Notebook: a nanobody on the strands and helices of an ArsR-type domain

The most distinctive feature of this site is a phenylalanine on a strand of the target, a greasy aromatic ring in a very charged neighborhood. Two arginines follow it directly in the sequence and an aspartate comes just before it. Another arginine and a second aspartate lie on the adjoining stretch, and nearby helices add a valine, a leucine and some polar residues. A binder here has to deal with oil and with charge of both signs within a small area.

The target is an HTH arsR-type domain-containing protein from Gemmataceae, possibly one domain of a longer chain. The ArsR family is best known for transcription regulators that bind DNA.

Target sequence: MKTMAPARSKKSAPAPVEATPVEPAVSEASFKRLIEIFKSLADRSRLKILTMLSRQGEMHVSAICEELDQSQPAVSHHLTQLRNAGLVDFRRDGKFNYYRLDSVLVAQLLEEFFPDAKTAQQRVSFGDLELSFKRR

The binder is a nanobody, a single antibody domain that makes contact mainly through three loops, CDR1, CDR2 and CDR3.

Starting binder sequence: QVQLVEYGGGSVQAGGYLRLSCVASGSSISSYIMGWYRQAPGKERELVASILSFGLTNYADSVKGRFTISRDNAKNTVYLQMNSLKPEDTAVYYCAAKESRFTPVGYWGQGTQVTVSS

Backbone model:
């Protein structure tokens, strides 16, 4: 049990590998925002809302209620949580609010986590998967 | 109804600094997108900085790295810290509140003059 740190000696005495420069730190605020996004996404109803808004562009709360078969207070609560996470916002038409996806936070986070997003084509390796995004 | 009152304007020499405050009353600003606009004589009002309800900020290119917007929802107040001021920053500065990213500005302050001399 003695040599749990045996590498301190000569087998681990390599030429110092020049450390890869640490990427500029993603801000603590950006990590917090990303965490809030994931917390908001961890709900079946909110995922369905995002999927519907992605397909339809925008929806009034009553239409969302019909599609989810949920009460307006429950849907309004979900929309508030999605809005606080920066994923949706609304436009007003008379006294009606129409909700739609809001890409501003997501776009800003992607640029911070992947600094060359200016090309509008980014790729992230996840094991043998590759994720890509672009801004239209 | 939200009423907005700006404070902290004045005259400074180039390279100086000012801190503007916008105190809101009537309703909490916690759900509002808050912004600072400015208008120089003979020019259109332009966005200087904005801060969303969850804290995301945006700046005009001409002020990036020099100006900082912040909010204190407990005090119902928005701030603009203006550093490294230039004569080109001379303008009336207005506080503004938007209900949503997709709505127009709903409320304006009366404005505060900022003058930067060479």
């Amino acid at each position: 049990m003695k040599t749990m740190a045996p590498a301190r000696s000569k087998k681990s005495a390599p030429a110092p590998v020049e450390a890869t420069p640490v990427e500029p730190a993603v801000s603590e605020a950006s990590f917090k925002r990303l965490i809030e996004i994931f917390k908001s996404l961890a709900d079946r109803s909110r995922l369905k809302i995002l999927t519907m808004l992605s397909r339809q562009g925008e929806m009034h709360v009553s239409a969302i209620c019909e599609e989810l078969d949920q009460s307006q207070p429950a849907v309004s609560h979900h929309l508030t949580q999605l809005r606080n996470a920066g994923l949706v916002d609304f436009r007003r038409d008379g006294k009606f609010n129409y909700y739609r996806l809001d890409s501003v936070l997501v776009a800003q986070l992607l640029e911070e986590f992947f600094p060359d997003a200016k090309t509008a084509q980014q790729r992230v390796s996840f094991g043998d998967l590759e994720l890509s995004f672009k801004r239209r | 109804q939200v009423q907005l009152v700006e404070y902290g304007g004045g005259s400074v020499q180039a390279g100086g600094y000012l801190r503007l405050s916008c105190v809101a009353s009537g309703s909490s600003i916690s759900s509002y997108i808050m912004g600072w606009y400015r208008q120089a004589p003979g020019k259109e009002r332009e966005l200087v900085a904005s801060i969303l309800s969850f804290g995301l900020t945006n700046y005009a290119d001409s002020v990036k790295g020099r100006f900082t917007i912040s909010r204190d929802n407990a005090k119902n107040t928005v701030y603009l810290q203006m550093n490294s001021l230039k004569p080109e920053d001379t303008a009336v500065y207005y506080c503004a509140a938007k209900e949503s990213r997709f709505t127009p500005v709903g409320y304006w302050g009366q404005g505060t003059q900022v003058t930067v001399s060479s």

Residues are numbered sequentially along each chain as shown, not by an antibody scheme. Every structure and every verdict on binding below comes from computation; nothing has been tested at the bench.

In the starting model, CDR3 of the binder covers the strands. Its Glu99 forms a salt bridge with target Arg92, Ser100 hydrogen-bonds to Asp89 and to the backbone of Phe90, Arg101 forms a salt bridge with Asp102, and Phe102 lies across several strand residues. CDR2 reaches the helices, with Phe54 and Leu56 against Leu105. The starting design is the first running best, and each variant is made from the running best of its moment.

Trial 1. The substitution is F102K, in CDR3 of the binder. Phe102 lies against target residues Asp89, Phe90, Arg91, Arg100 and Asp102, a broad contact for one side chain. Predicted binding is greatly reduced, and the starting design stays the running best. The model does not settle on a placement for Lys102, so no new contacts can be read. A likely reason is the loss of the aromatic ring, with a positive charge put near two arginines instead.

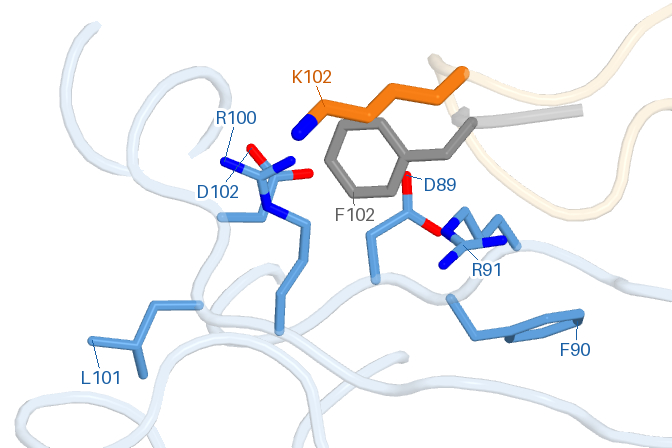
Close-up of F102K, with the old side chain in gray, the new one in orange and target residues Asp89, Phe90, Arg91, Arg100, Leu101 and Asp102 in blue. Throughout, dashed lines are the polar contacts of just the one model drawn; the text goes by what most predictions agree on, which may be fewer bonds.

Trial 2. S31T changes a small CDR1 residue to its slightly larger relative. Ser31 sits at the edge of the interface, with only slight contact to target Arg83. Predicted binding is essentially unchanged, and the substitution is not carried forward. In the new model the backbone of Thr31 hydrogen-bonds to Arg83, but the binder as a whole also shifts, so the contact cannot be pinned on the added methyl group. Both residues are small and carry a hydroxyl, which fits the even result.

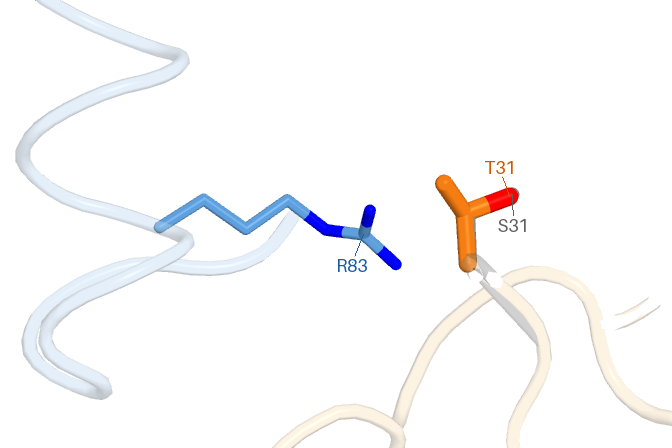
Close-up of S31T, with the old binder laid onto the new pose and target residue Arg83 drawn.

Trial 3. L52I swaps one greasy CDR2 side chain for another of the same size but different branching. Leu52 has only a marginal contact with target Val104. The variant is a poorer predicted binder, and the starting design remains the running best. No reliable position emerges for Ile52. With so little contact to lose, the interface does not explain the drop; the change in side-chain shape may disturb the loop, but that is a guess.

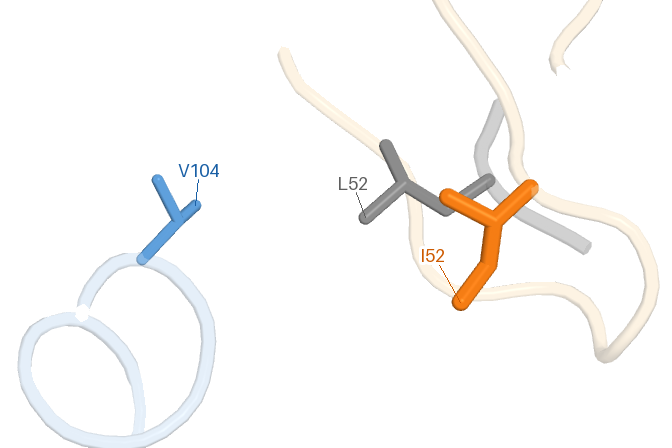
Close-up of L52I, with target residue Val104 drawn.

Trial 4. F102L returns to the CDR3 phenylalanine and its wide contact with Asp89, Phe90, Arg91, Arg100 and Asp102 of the target. Leucine stays hydrophobic but has no ring. Predicted binding again falls by a large margin, and the running best does not change. Leu102 has no dependable placement in the model. Since a greasy side chain also fails here in the prediction, hydrophobicity alone seems not to be enough; the size and flatness of the ring probably matter.

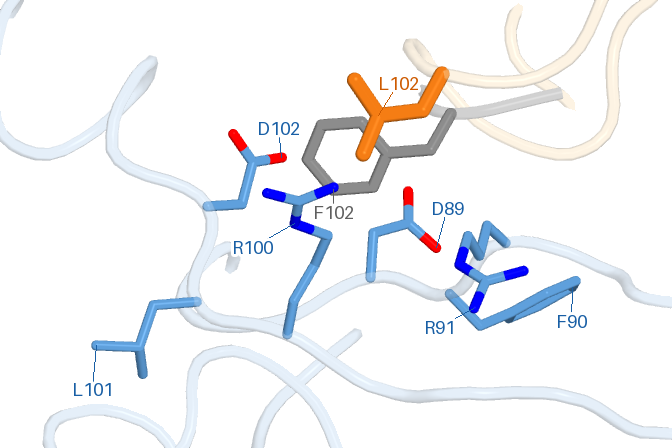
Close-up of F102L, with the variant laid onto the earlier design's pose and target residues Asp89, Phe90, Arg91, Arg100, Leu101 and Asp102 drawn.

Trial 5. F102E puts a negative charge at the same CDR3 position, where the phenylalanine touches two target arginines, Arg91 and Arg100, as well as Phe90 and two aspartates. The variant is a far poorer predicted binder and is set aside. The position of Glu102 is left uncertain, so whether it meets either arginine is unknown. Any attraction to them apparently does not make up for the missing aromatic surface, and the nearby aspartates would repel it.

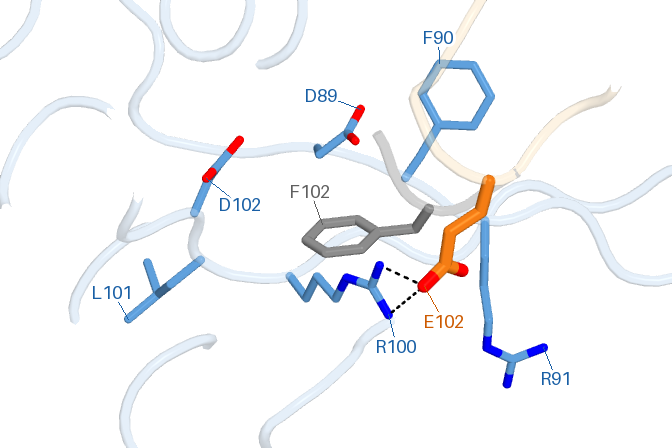
Close-up of F102E, with target residues Asp89, Phe90, Arg91, Arg100, Leu101 and Asp102 drawn.

Trial 6. R101Y replaces the CDR3 arginine beside that phenylalanine. Arg101 forms a salt bridge with target Asp102, rests against Asp102 and Val104, and hydrogen-bonds to Asp89 through its backbone. Predicted binding is much reduced, and the starting design is kept. Tyr101 cannot be placed with confidence. Tyrosine is large and can hydrogen-bond, but it is uncharged, so the likely loss is the positive charge facing Asp102.

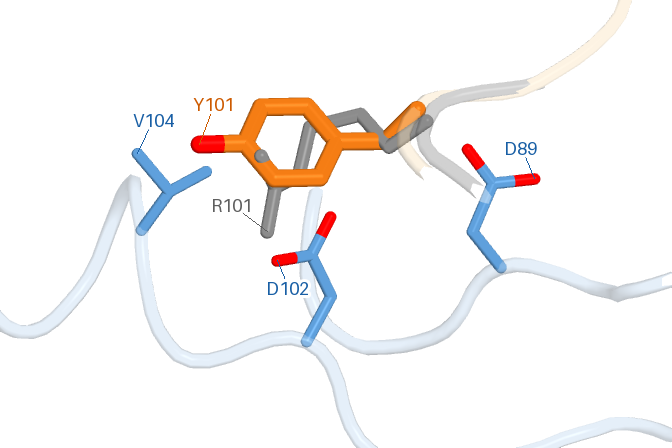
Close-up of R101Y, with the variant laid onto the earlier design's pose and target residues Asp89, Asp102 and Val104 drawn.

Trial 7. S100T adds one methyl group to a CDR3 serine. Ser100 hydrogen-bonds to target Asp89 and, through its side chain, to the backbone of Phe90, and it also lies against Phe90. For so small a substitution the penalty is large: the variant is a far poorer predicted binder, and the running best stands. The model gives no trustworthy view of Thr100. Threonine keeps the hydroxyl, so the extra bulk is the more likely problem.

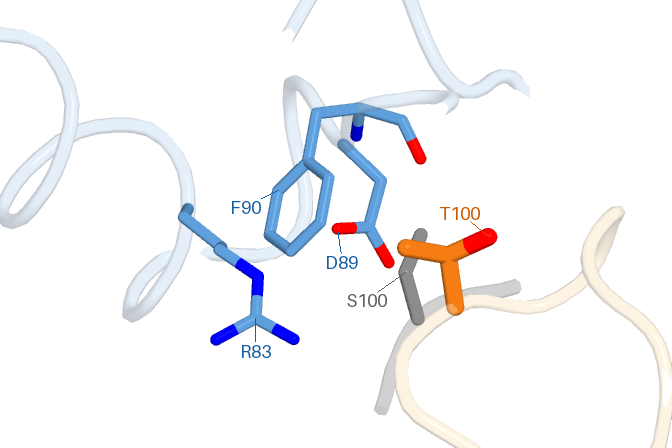
Close-up of S100T, with the variant laid onto the earlier design's pose and target residues Arg83, Asp89 and Phe90 drawn.

Trial 8. T103E exchanges a short polar side chain near the end of CDR3 for a longer, negatively charged one. Thr103 touches target Phe90 and nothing else. Predicted binding is improved, and the T103E design becomes the running best. Glu103 now lies along Arg91 and Arg92, and its side chain hydrogen-bonds to the backbone of Arg92. A negative charge beside two arginines is a plausible reason for the gain.

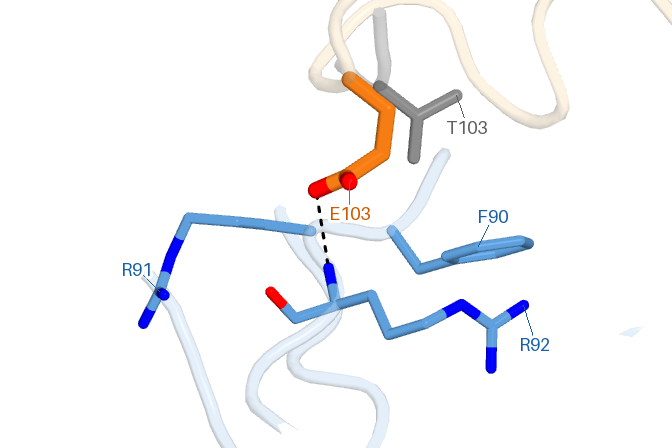
Close-up of T103E, with target residues Phe90, Arg91 and Arg92 drawn.

Trial 9. L56G removes a whole side chain from CDR2. In the running best, Leu56 rests on target Val104 and Gln108, on the helix side of the site. The variant is a poorer predicted binder, so Leu56 stays. Gly56 is not confidently positioned. Glycine has no side chain to cover Val104, and the lost hydrophobic contact, perhaps with a more flexible loop, would account for the drop.

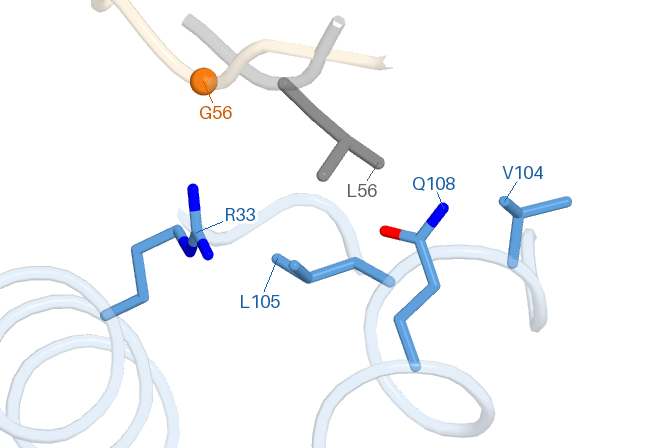
Close-up of L56G, with target residues Arg33, Val104, Leu105 and Gln108 drawn.

Trial 10. R101E + E103Q changes two CDR3 positions together. Arg101 holds its salt bridge with target Asp102, while Glu103 lies along Arg91 and Arg92 and hydrogen-bonds to the backbone of Arg92. Predicted binding is reduced, and neither substitution is kept. Gln103 retains the contacts of Glu103, whereas Glu101 keeps its backbone hydrogen bond to Asp89 but sets a negative charge close to Asp102. Ser100 also loses its hydrogen bond to Asp89, while Leu56 and Thr57 in CDR2 pick up contacts with the helices. Repulsion at position 101 is the likeliest cause, though the pair does not separate the two effects.

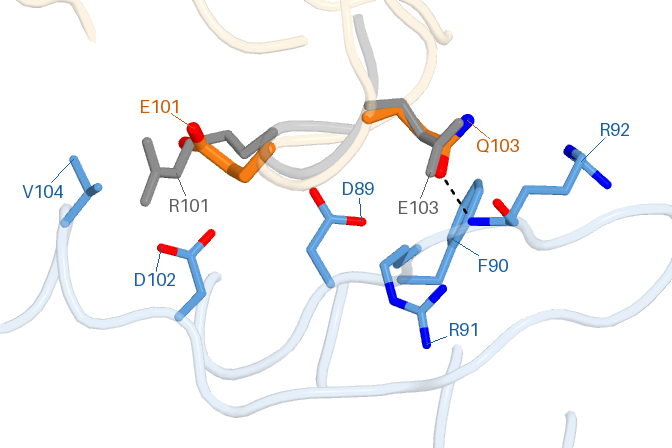
Close-up of R101E + E103Q, with target residues Asp89, Phe90, Arg91, Arg92, Asp102 and Val104 drawn.

Trial 11. S100N gives the CDR3 serine's place to a larger polar residue. As before, Ser100 hydrogen-bonds to target Asp89 and to the backbone of Phe90 while lying against that ring. The result is a far poorer predicted binder, and the T103E design remains the running best. Asn100 has no settled position. Asparagine can hydrogen-bond too, so, as with threonine, its size is the simpler suspect.

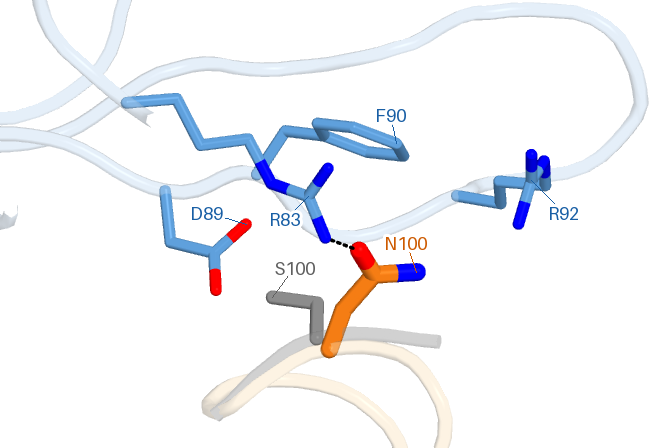
Close-up of S100N, with target residues Arg83, Asp89, Phe90 and Arg92 drawn.

Trial 12. R101G strips the side chain from the CDR3 arginine that pairs with target Asp102 and rests against Val104. Predicted binding is reduced, and Arg101 is retained. Gly101 still makes the backbone hydrogen bond to Asp89, but the salt bridge and the contacts with Asp102 and Val104 are gone. This single substitution suggests that the backbone bond is not sufficient and that the charged side chain contributes in its own right.

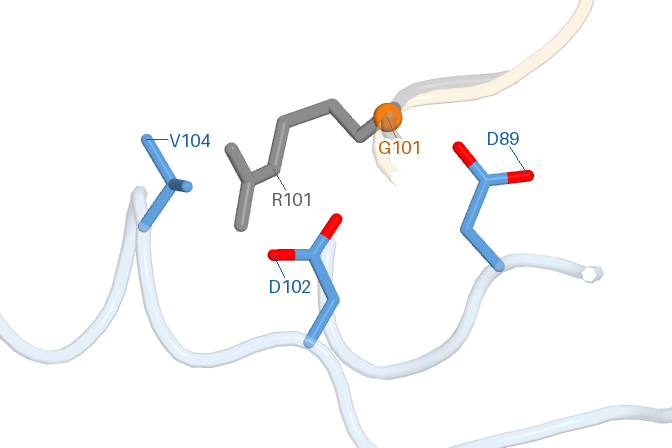
Close-up of R101G, with target residues Asp89, Asp102 and Val104 drawn.

Trial 13. E103G removes the side chain that runs along target Arg91 and Arg92 and hydrogen-bonds to the backbone of Arg92. The variant is a far poorer predicted binder, and Glu103 stays in the running best. Nothing firm can be said about where Gly103 sits. Glycine offers neither charge nor reach toward the arginines, and it may also loosen CDR3.

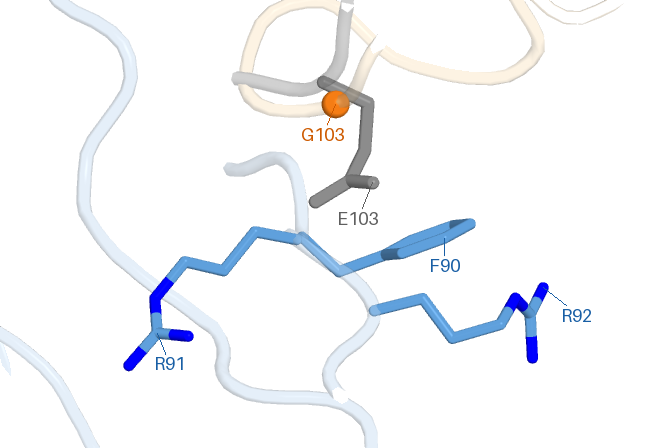
Close-up of E103G, with target residues Phe90, Arg91 and Arg92 drawn.

Trial 14. S31T + L52R pairs a CDR1 substitution with one in CDR2. In the running best, the backbone of Ser31 hydrogen-bonds to target Arg83, and Leu52 just grazes Val104. Predicted binding is improved, and both substitutions are carried forward. Thr31 keeps the same backbone bond, while Arg52 forms salt bridges with Asp89 and Asp102. Close by, Arg101 gains contact with Asp89 as some contacts with Asp102 are lost. The new positive charge facing two aspartates is the likelier source of the gain, since S31T alone made no difference in the starting design, but L52R is not tested by itself.

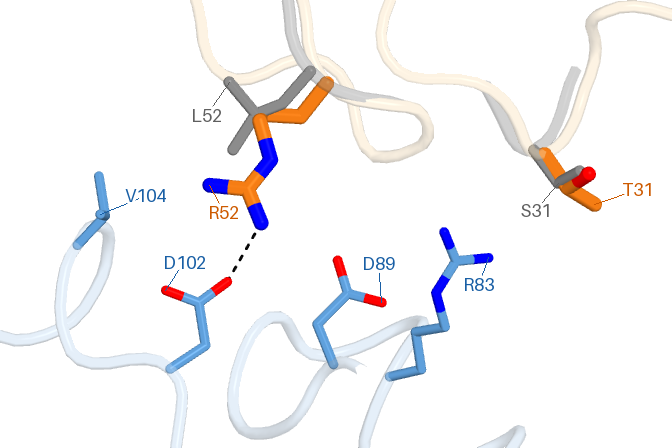
Close-up of S31T + L52R, with target residues Arg83, Asp89, Asp102 and Val104 drawn.

Trial 15. S100H places an imidazole ring where the CDR3 serine hydrogen-bonds to target Asp89 and the backbone of Phe90. Predicted binding drops sharply, and the running best is unchanged. The placement of His100 remains unresolved. Histidine is much bulkier than serine, and the result agrees with the idea that this spot has little room to spare.

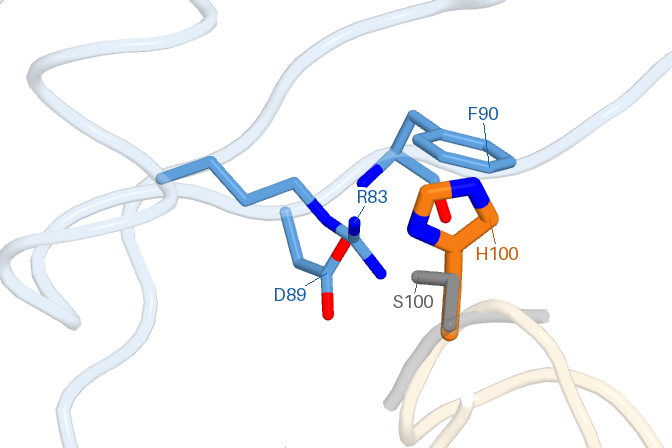
Close-up of S100H, with the variant laid onto the earlier design's pose and target residues Arg83, Asp89 and Phe90 drawn.

Trial 16. S53N lengthens a polar CDR2 side chain. Ser53 has no steady contact with the target, although it neighbors residues that do. The variant is a better predicted binder and becomes the running best. Asn53 hydrogen-bonds with target Asn84. The longer amide side chain probably reaches a polar partner that serine does not.

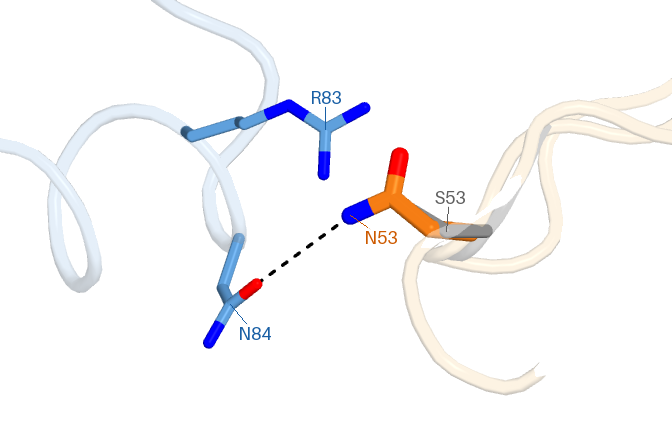
Close-up of S53N, with target residues Arg83 and Asn84 drawn.

Trial 17. R101F + F102K alters two neighbors at the center of CDR3. Arg101 forms the salt bridge with target Asp102 and touches Asp89 and Val104; Phe102 spreads over Asp89, Phe90, Arg91, Arg100 and Asp102. Predicted binding is greatly reduced, and the S53N design is kept. Neither new side chain is confidently placed. The pair removes the positive charge at 101 and the ring at 102, and an aromatic residue one position earlier does not appear to substitute for either. F102K was already very unfavorable alone, so the share due to R101F stays unknown.

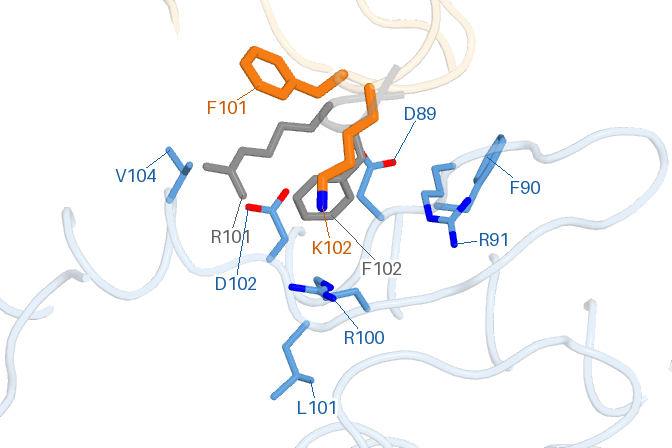
Close-up of R101F + F102K, with target residues Asp89, Phe90, Arg91, Arg100, Leu101, Asp102 and Val104 drawn.

The overall best is the design from trial 16, which carries S31T, L52R, S53N and T103E. It is a far better predicted binder than the starting design.

Final binder sequence: QVQLVEYGGGSVQAGGYLRLSCVASGSSISTYIMGWYRQAPGKERELVASIRNFGLTNYADSVKGRFTISRDNAKNTVYLQMNSLKPEDTAVYYCAAKESRFEPVGYWGQGTQVTVSS

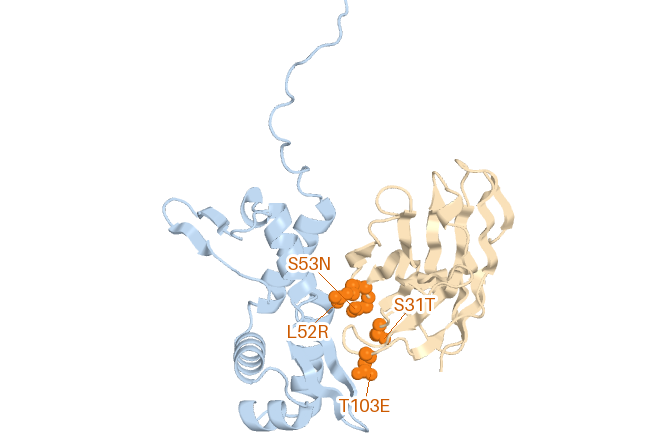
The whole final complex, with the target in pale blue, the binder in pale orange and the side chains that differ from the start as orange spheres.

What this target wants from a binder, as far as the predictions go, is a CDR3 that matches the strands closely and a CDR2 that reaches the helices. Position 102 favors phenylalanine over the target's Phe90 and its charged neighbors; lysine, glutamate and even leucine are all strongly disfavored. Position 100 favors serine, small and able to hydrogen-bond, since threonine, asparagine and histidine all fare far worse. Position 101 favors arginine facing Asp102. Losing the side chain costs predicted binding, tyrosine costs more, and a negative charge there looks unwise, though it was tried only alongside E103Q.

At position 103, a glutamate beside Arg91 and Arg92 is favored over threonine and strongly over glycine; glutamine keeps the same contacts, but its own effect is not isolated. In CDR2, leucine at 56 is preferred to glycine for covering the helix side, and asparagine at 53 is preferred to serine for its bond with Asn84. Arginine at 52 looks useful near Asp89 and Asp102, with the caution that it arrived together with S31T, while isoleucine there is unfavorable. Position 31 seems tolerant of serine or threonine.

The general lesson is to set positive side chains against the target's aspartates and negative ones against its arginines, to keep the aromatic ring over the strand, and to avoid added bulk where the fit is already tight.